Designing a minibinder against prefoldin subunit 6

A helical glutamate stands out in this site on prefoldin subunit 6 from Bacillariaceae, because charged, polar and aromatic binder side chains all meet it. Nearby, a target strand pairs with the third strand of the 75-residue binder. All structures here are computed, and every verdict on binding comes from a prediction, not a measurement.

Target sequence: MAANNPGGAMAAEIDAEVEVFKEIQGQLQSVRTDLQTVLGQMTENEMVQKELELVDSSASVYKMVGPVLIKNSLEDARDTVSKRLEFITAERDRLEAKTKELETRGAAIATKVQQMQATLQQATVAAVNEVAKQAA

Starting binder: MEVEKFDPSLIESEYRVDGEEWIQFLRFFKEPTGDGIVIEYKIPVSGMSEEEKRRLVEEFKERAERFRRALEESQ

Structure prediction before any mutation:
Amino acid sequence: MAANNPGGAMAAEIDAEVEVFKEIQGQLQSVRTDLQTVLGQMTENEMVQKELELVDSSASVYKMVGPVLIKNSLEDARDTVSKRLEFITAERDRLEAKTKELETRGAAIATKVQQMQATLQQATVAAVNEVAKQAA
Amino acid sequence: MEVEKFDPSLIESEYRVDGEEWIQFLRFFKEPTGDGIVIEYKIPVSGMSEEEKRRLVEEFKERAERFRRALEESQ
Repeated sequence: MAANNPGGAMAAEIDAEVEVFKEIQGQLQSVRTDLQTVLGQMTENEMVQKELELVDSSASVYKMVGPVLIKNSLEDARDTVSKRLEFITAERDRLEAKTKELETRGAAIATKVQQMQATLQQATVAAVNEVAKQAA
Repeated sequence: MEVEKFDPSLIESEYRVDGEEWIQFLRFFKEPTGDGIVIEYKIPVSGMSEEEKRRLVEEFKERAERFRRALEESQ
């Protein structure tokens, strides 16, 4: 009967779920690192955007293409930075959503493992008590 | 989109004094690809005192340093 060895199959299933949990934690670390990078890019481009808002008659703006400087209109420069920020902001939002997804999945697996461990513990205690009664 | 492969900008500042008429400041917002944006400020300084010129230079240096610090903190 399966009751004669219930802990072996359950323990193997618990181990499998723990491995999935570990993978999710690894993915979380990777996403958090990527998010830090994207937030840095965001800060850089926001500060460039703020500087372009301060440009007046004393300033000229250029596009750098390798070693070459090409005079650029202020309107085009502002548009370029705005489009970069939209792109970077979308990536931040994607990474934040991925973080929430992974956290939710990790919490669900942790809860599942805790429930499986409690079930295994109860089965173990019941088996020990049954053996003790028979020995008596 | 490959935003995570979009390398951080390299930001440099330099200034040059053009004799008695202009002070030039360059702000470079470079990408590792070699592309970027350069903002050139040419500020007329005839009629400015030496203290005003010094303050102008310090203002640009402080702006660049605050920017660099903010980038280091975000990374």

That glutamate is the target's Glu51. Each variant mutates the template, meaning the best binder so far, and is compared with it.

1. What happens when the binder's Ser74, a helix residue grazing the target's Gln36, Gly40 and Thr43, becomes Arg? Predicted affinity is essentially unchanged, and the template stays. Arg74 packs against the target's Thr43 and hydrogen bonds to it, but such a peripheral bond may be worth little more than one to water.

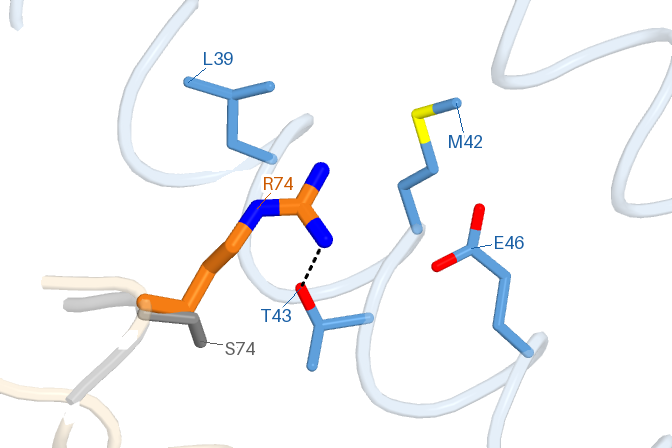
Ser74 to Arg near the target's Thr43 and Glu46, with the old binder overlaid on the new pose, the old side chain gray, the new one orange and target residues blue. The close-ups each come from a single predicted structure, whose polar contacts are dashed; the description keeps to bonds found in a majority of the models.

2. What if Ser74 to Arg is joined by Pro8 to Ala, at a first-strand position with no lasting target contact? The pair is predicted to be tolerated, without gain, and is not kept. Ala8 stays off the target, while Arg74 rests on the target's Thr43 and forms a salt bridge with its Glu46, apparently to little effect.

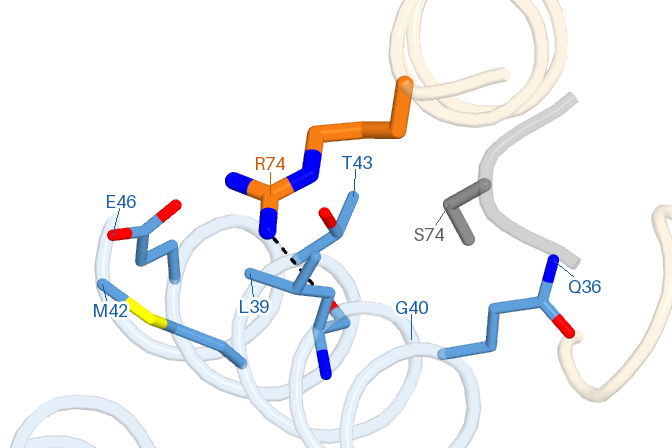
Ser74 to Arg beside the target's Thr43 and Glu46.

3. How does the binder fare with Val3 to Glu, in a loop clear of the target, and Phe67 to Met, where the helix packs on the target's Glu44 and Met47? Predicted affinity increases, and this variant becomes the template. Glu3 makes no steady contact. Met67 keeps the target's Met47, the binder's Leu71 shifts from Glu44 to Met47, and its Phe6 picks up Glu44. Flexible methionine may let the helix settle better, though neither mutation is tested alone.

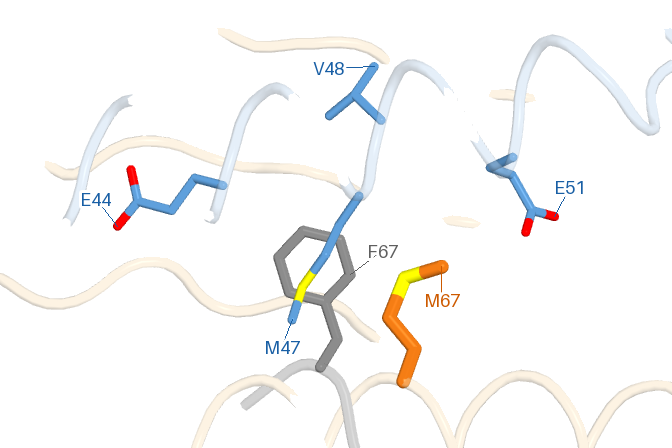
Phe67 to Met among the target's Glu44, Met47, Val48 and Glu51.

4. What follows from Arg27 to Leu and Asp35 to Met, when the first forms a salt bridge with the target's Glu51 and the second brushes its Met64, Val65 and Gly66? The pair is predicted to destabilize the complex and is dropped. Leu27 still lies against Glu51 but cannot balance its charge, and Met35 only skims the target strand. The lost salt bridge is the likelier cause.

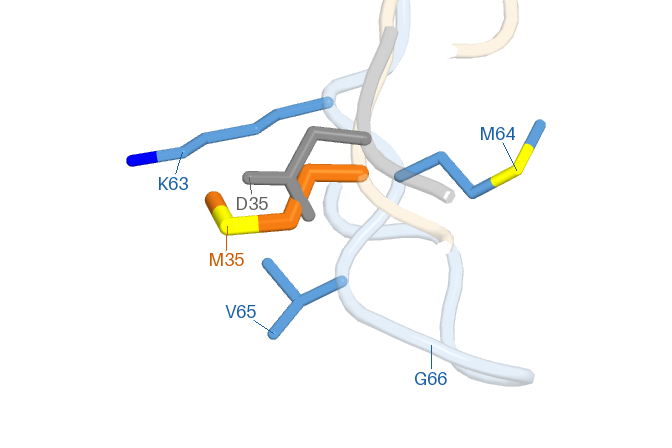
Asp35 to Met beside the target's Lys63, Met64, Val65 and Gly66.

5. What is the effect of Leu71 to Gly, at a helix position packed against the target's Thr43 and Met47? Predicted affinity decreases, so the leucine stays. Gly71 makes no steady contact, and the backbone hydrogen bond from the binder's Gly34 to the target's Gly66 disappears. Glycine removes nonpolar packing and probably loosens the helix too.

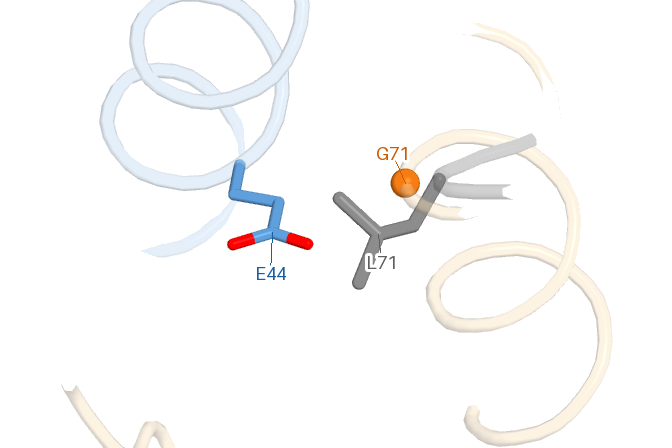
Leu71 to Gly near the target's Glu44, with the old binder overlaid on the new pose.

6. How do two amides perform, Glu31 to Asn at a salt bridge with the target's Arg84, and Ser74 to Gln at a faint contact with its Thr43? Predicted affinity holds about level, leaving the template in place. Asn31 only grazes Arg84, while Gln74 packs on Thr43. Either the salt bridge matters little or the new packing offsets its loss.

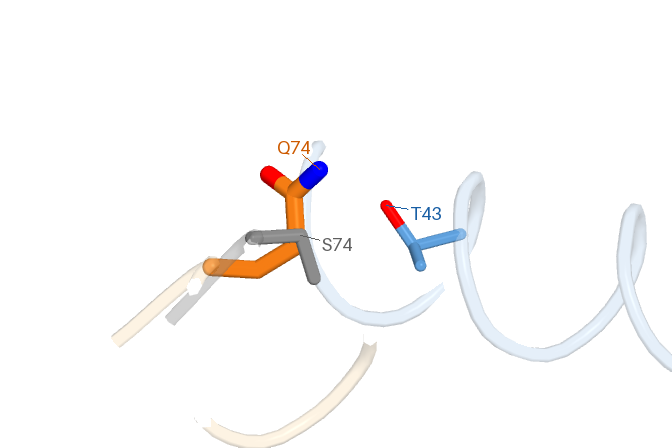
Ser74 to Gln beside the target's Thr43.

7. And what of Glu31 to Gln alone, at that same bridge to the target's Arg84? The mutation is predicted to be tolerated but brings no gain and is not kept. Gln31 lightly touches the target's Glu44, Asn45 and Arg84, and the binder's Gly34 loses its backbone bond. With no second mutation to compensate, the salt bridge looks dispensable.

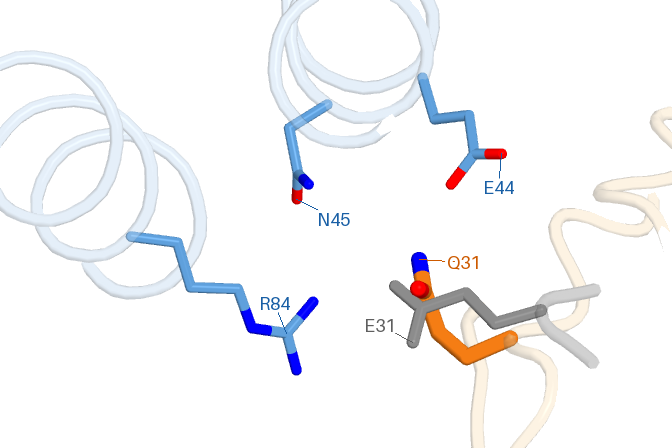
Glu31 to Gln near the target's Glu44, Asn45 and Arg84.

8. What comes of Arg27 to Gln with Glu31 to Gly, at second-strand residues that bridge to the target's Glu51 and Arg84, respectively? The pair is predicted to be severely damaging and is discarded. No reliable bound arrangement emerges, so new contacts cannot be read. Since position 31 accepts neutral amides, suspicion falls on losing Arg27, on glycine slackening the strand, or on both.

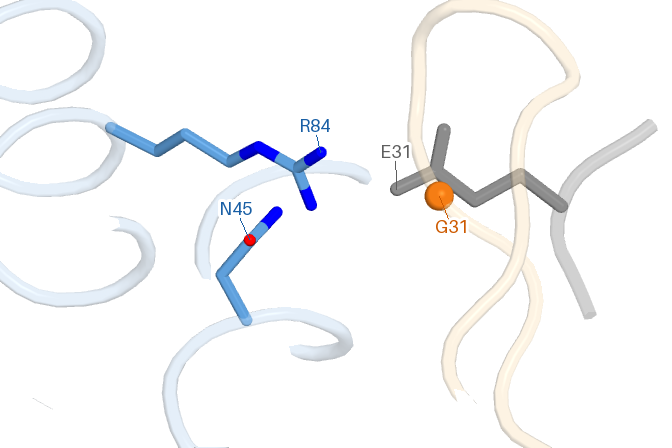
Glu31 to Gly with the target's Asn45 and Arg84.

9. Where does the design go with Pro8 to Val, away from the target, and Ala70 to Arg, at a helix position just reaching the target's Met47? The pair is predicted to stabilize the complex and is carried forward. Val8 makes no steady contact. Arg70 lies against Met47 and forms a salt bridge with the target's Glu46, although the binder's Gly34 loses its backbone bond. A long aliphatic stem with a positive tip plausibly suits this patch, but Val8 may contribute indirectly.

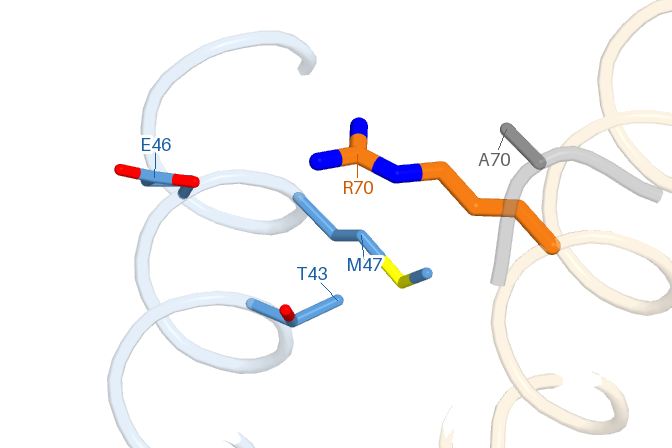
Ala70 to Arg beside the target's Thr43, Glu46 and Met47.

10. What do Gly36 to Arg and Leu71 to Arg do, given that Gly36 bonds backbone to backbone with the target's Met64 and Leu71 packs on its Met47? Predicted affinity decreases sharply, and the template stands. Arg36 keeps the backbone bond and packs on Met64, while Arg71 trades Met47 for a salt bridge with the target's Glu44. The binder's Phe6 and Lys30 lose their packing as new contacts form around positions 30 to 32. The bulky arginines may force a poorer fit, and as in variant 5, the leucine's packing is gone.

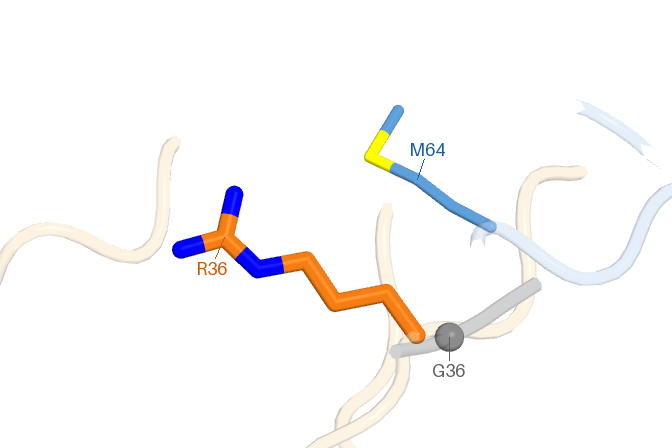
Gly36 to Arg beside the target's Met64.

11. What about Lys5 to Phe, in a loop with no steady target contact, together with Ser74 to Arg at the light contact with the target's Thr43? This variant is predicted to destabilize the complex greatly and is set aside. Phe5 packs on the target's Gly40 and Glu44, Arg74 packs on Thr43, and the binder's Arg63 leaves the target's Leu54. The added contacts do not explain the drop. Arg74 was harmless earlier, which points to Phe5, though Arg74 now has the like-charged Arg70 one turn away.

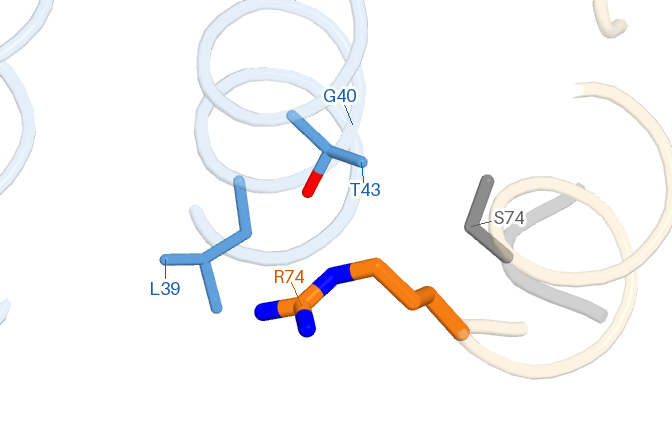
Ser74 to Arg near the target's Leu39, Gly40 and Thr43.

12. How does Ala64 to His play out, at a binder helix position with no lasting target contact? It is predicted to be advantageous and enters the template. His64 makes no steady contact either, but the binder's Met67 now reaches the target's Glu51 and Arg70 reaches its Thr43, while Arg63 leaves its Leu54. The benefit seems indirect, perhaps a small repositioning of the helix.

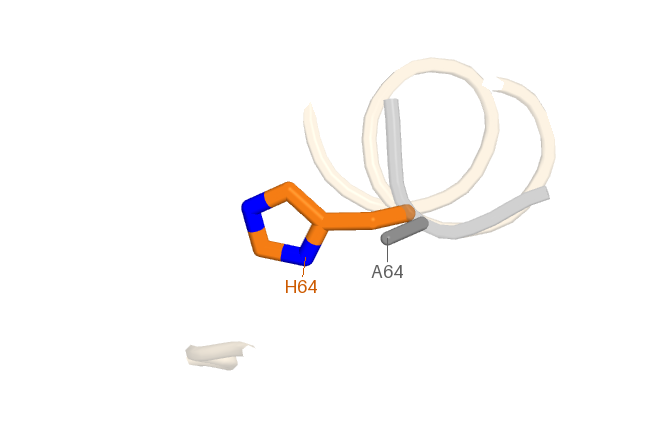
Ala64 to His, with no target residue close enough to draw.

13. What results from Ile37 to Thr, a third-strand residue brushing the target's Val48, Val61, Tyr62, Met64 and Val81, plus Arg66 to Glu, a helix residue off the interface? Predicted affinity hardly moves, and neither is kept. Thr37 still grazes the first three, Glu66 makes no steady contact, and the binder's Lys42 loses its backbone bond to the target's Ser58. Threonine, branched like isoleucine, probably preserves the strand's shape.

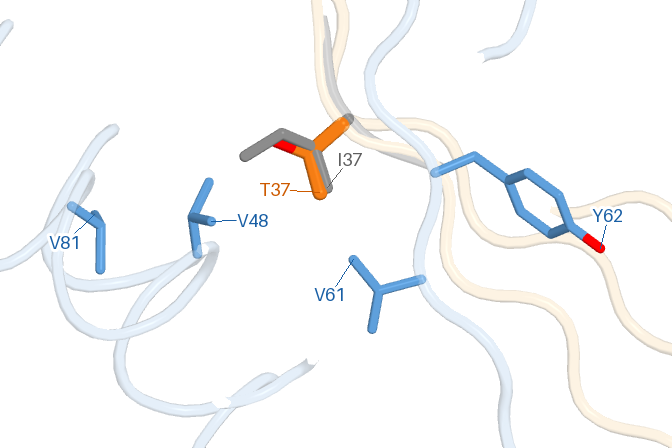
Ile37 to Thr among the target's Val48, Val61, Tyr62 and Val81.

14. What is the effect of Asp7 to Gln in the binder's first strand and Arg55 to Glu in its helix, both clear of the target? The pair is predicted to be neutral, so the template remains. Neither new residue engages the target, which probably explains the indifference to charge. The binder's Tyr41 gains packing on the target's Val55, while Lys42 again loses its backbone bond.

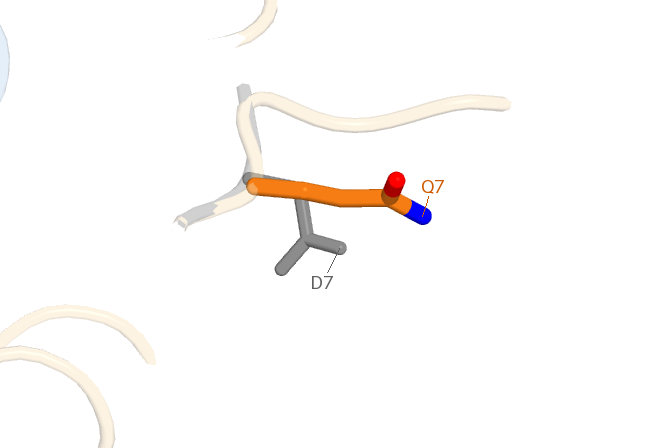
Asp7 to Gln, with no target residue near enough to show.

15. What happens with Ile37 to Ala, at that lightly touching strand position, and Ile39 to Gly, where the side chain packs on the target's Glu51, Leu52 and Val55? Predicted affinity decreases steeply, and both isoleucines stay. The model finds no trustworthy placement for the binder. Stripping two branched side chains likely removes nonpolar packing and weakens the pairing strand, though their shares cannot be separated.

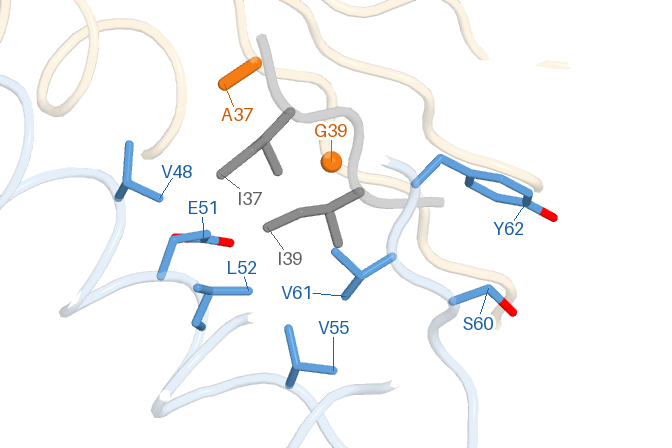
Ile39 to Gly and Ile37 to Ala near the target's Val48, Glu51, Leu52 and Val55, with the variant overlaid on the earlier pose.

16. How does a nonpolar swap fare, Ser74 to Leu, where the serine now packs on the target's Thr43? It is predicted to be tolerated, with no advantage, and is not adopted. Leu74 spreads over the target's Gly40, Thr43 and Glu44, and the binder's Tyr41 and Lys42 shift as in variant 14. This rather polar patch may offer leucine little reward.

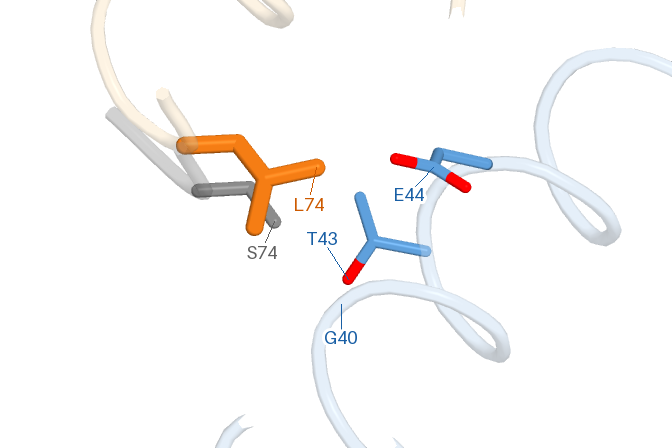
Ser74 to Leu against the target's Gly40, Thr43 and Glu44.

17. What follows from Phe29 to Leu and Met67 to Gln, when both old residues pack on the target's Met47 and Glu51, and Phe29 also on its Val48? The pair is predicted to be highly damaging and is left behind. Leu29 retains only Val48, while Gln67 keeps Met47 and hydrogen bonds to Glu51. The binder's Ile39 loses the target's Leu52, and Arg70 loses its Thr43. A hydrogen bond seemingly cannot repay thinner packing here, though either mutation could be responsible.

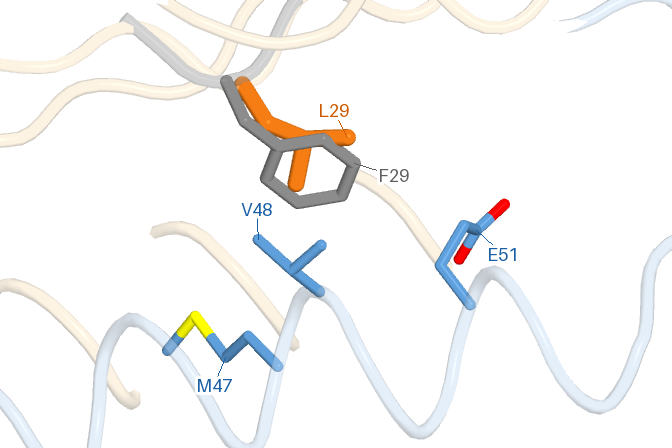
Phe29 to Leu beside the target's Met47, Val48 and Glu51.

18. And what if Lys5 to Arg, in the loop off the target, accompanies Ser74 to Leu at the contact with the target's Thr43? Predicted affinity stays about the same, as does the template. Arg5 makes no steady contact, Leu74 packs on the target's Gly40 and Thr43, and the binder's Arg70 loses its salt bridge to the target's Glu46. That bridge may therefore be only part of what Arg70 offers.

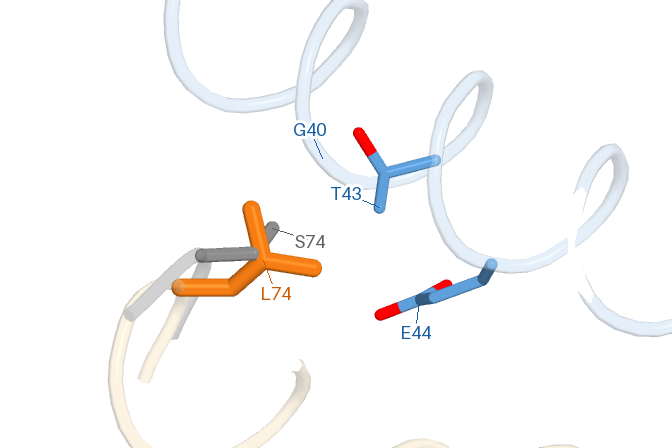
Ser74 to Leu near the target's Gly40, Thr43 and Glu44.

The best design overall is variant 12, carrying Val3 to Glu, Pro8 to Val, Ala64 to His, Phe67 to Met and Ala70 to Arg. Its interface is modelled with confidence, and its predicted affinity is far above that of the start.

Final binder: MEEEKFDVSLIESEYRVDGEEWIQFLRFFKEPTGDGIVIEYKIPVSGMSEEEKRRLVEEFKERHERMRRRLEESQ

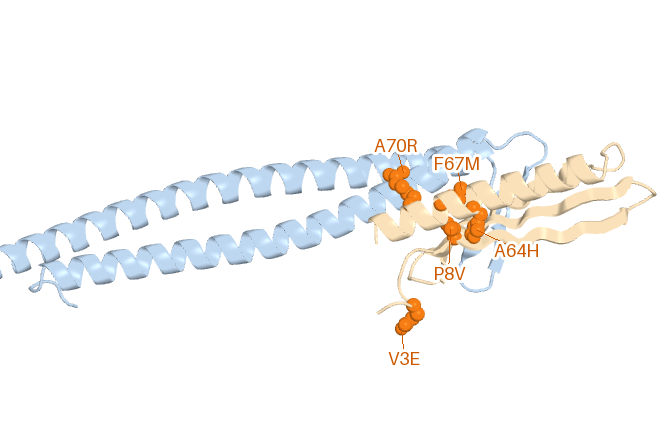
The final complex, with the target pale blue, the binder pale orange and side chains that differ from the start as orange spheres.

What does this target want from a binder? The predictions favor a strand, binder residues 36 to 42, paired with the target's Ser58 to Met64, beside nonpolar packing on its Met47, Val48, Leu52 and Val55. That packing comes from the binder's aromatic Phe29, branched Ile39, flexible Met67 and aliphatic Leu71. They also favor positive and hydrogen-bonding partners for the target's Glu51, supplied by Arg27, Arg63 and Tyr41, along with a long cationic side chain at binder position 70. Histidine at binder position 64 is predicted to help indirectly, whereas position 31 accepts amides and position 74 accepts varied side chains without gain.

The predictions argue against glycine at binder position 71 and, on the evidence of paired mutations only, against neutralizing Arg27, shrinking Phe29 or Ile39, making Met67 polar, or placing arginine at 36 and 71 or phenylalanine at 5. Throughout, they favor preserving the central packing over adding contacts at the rim.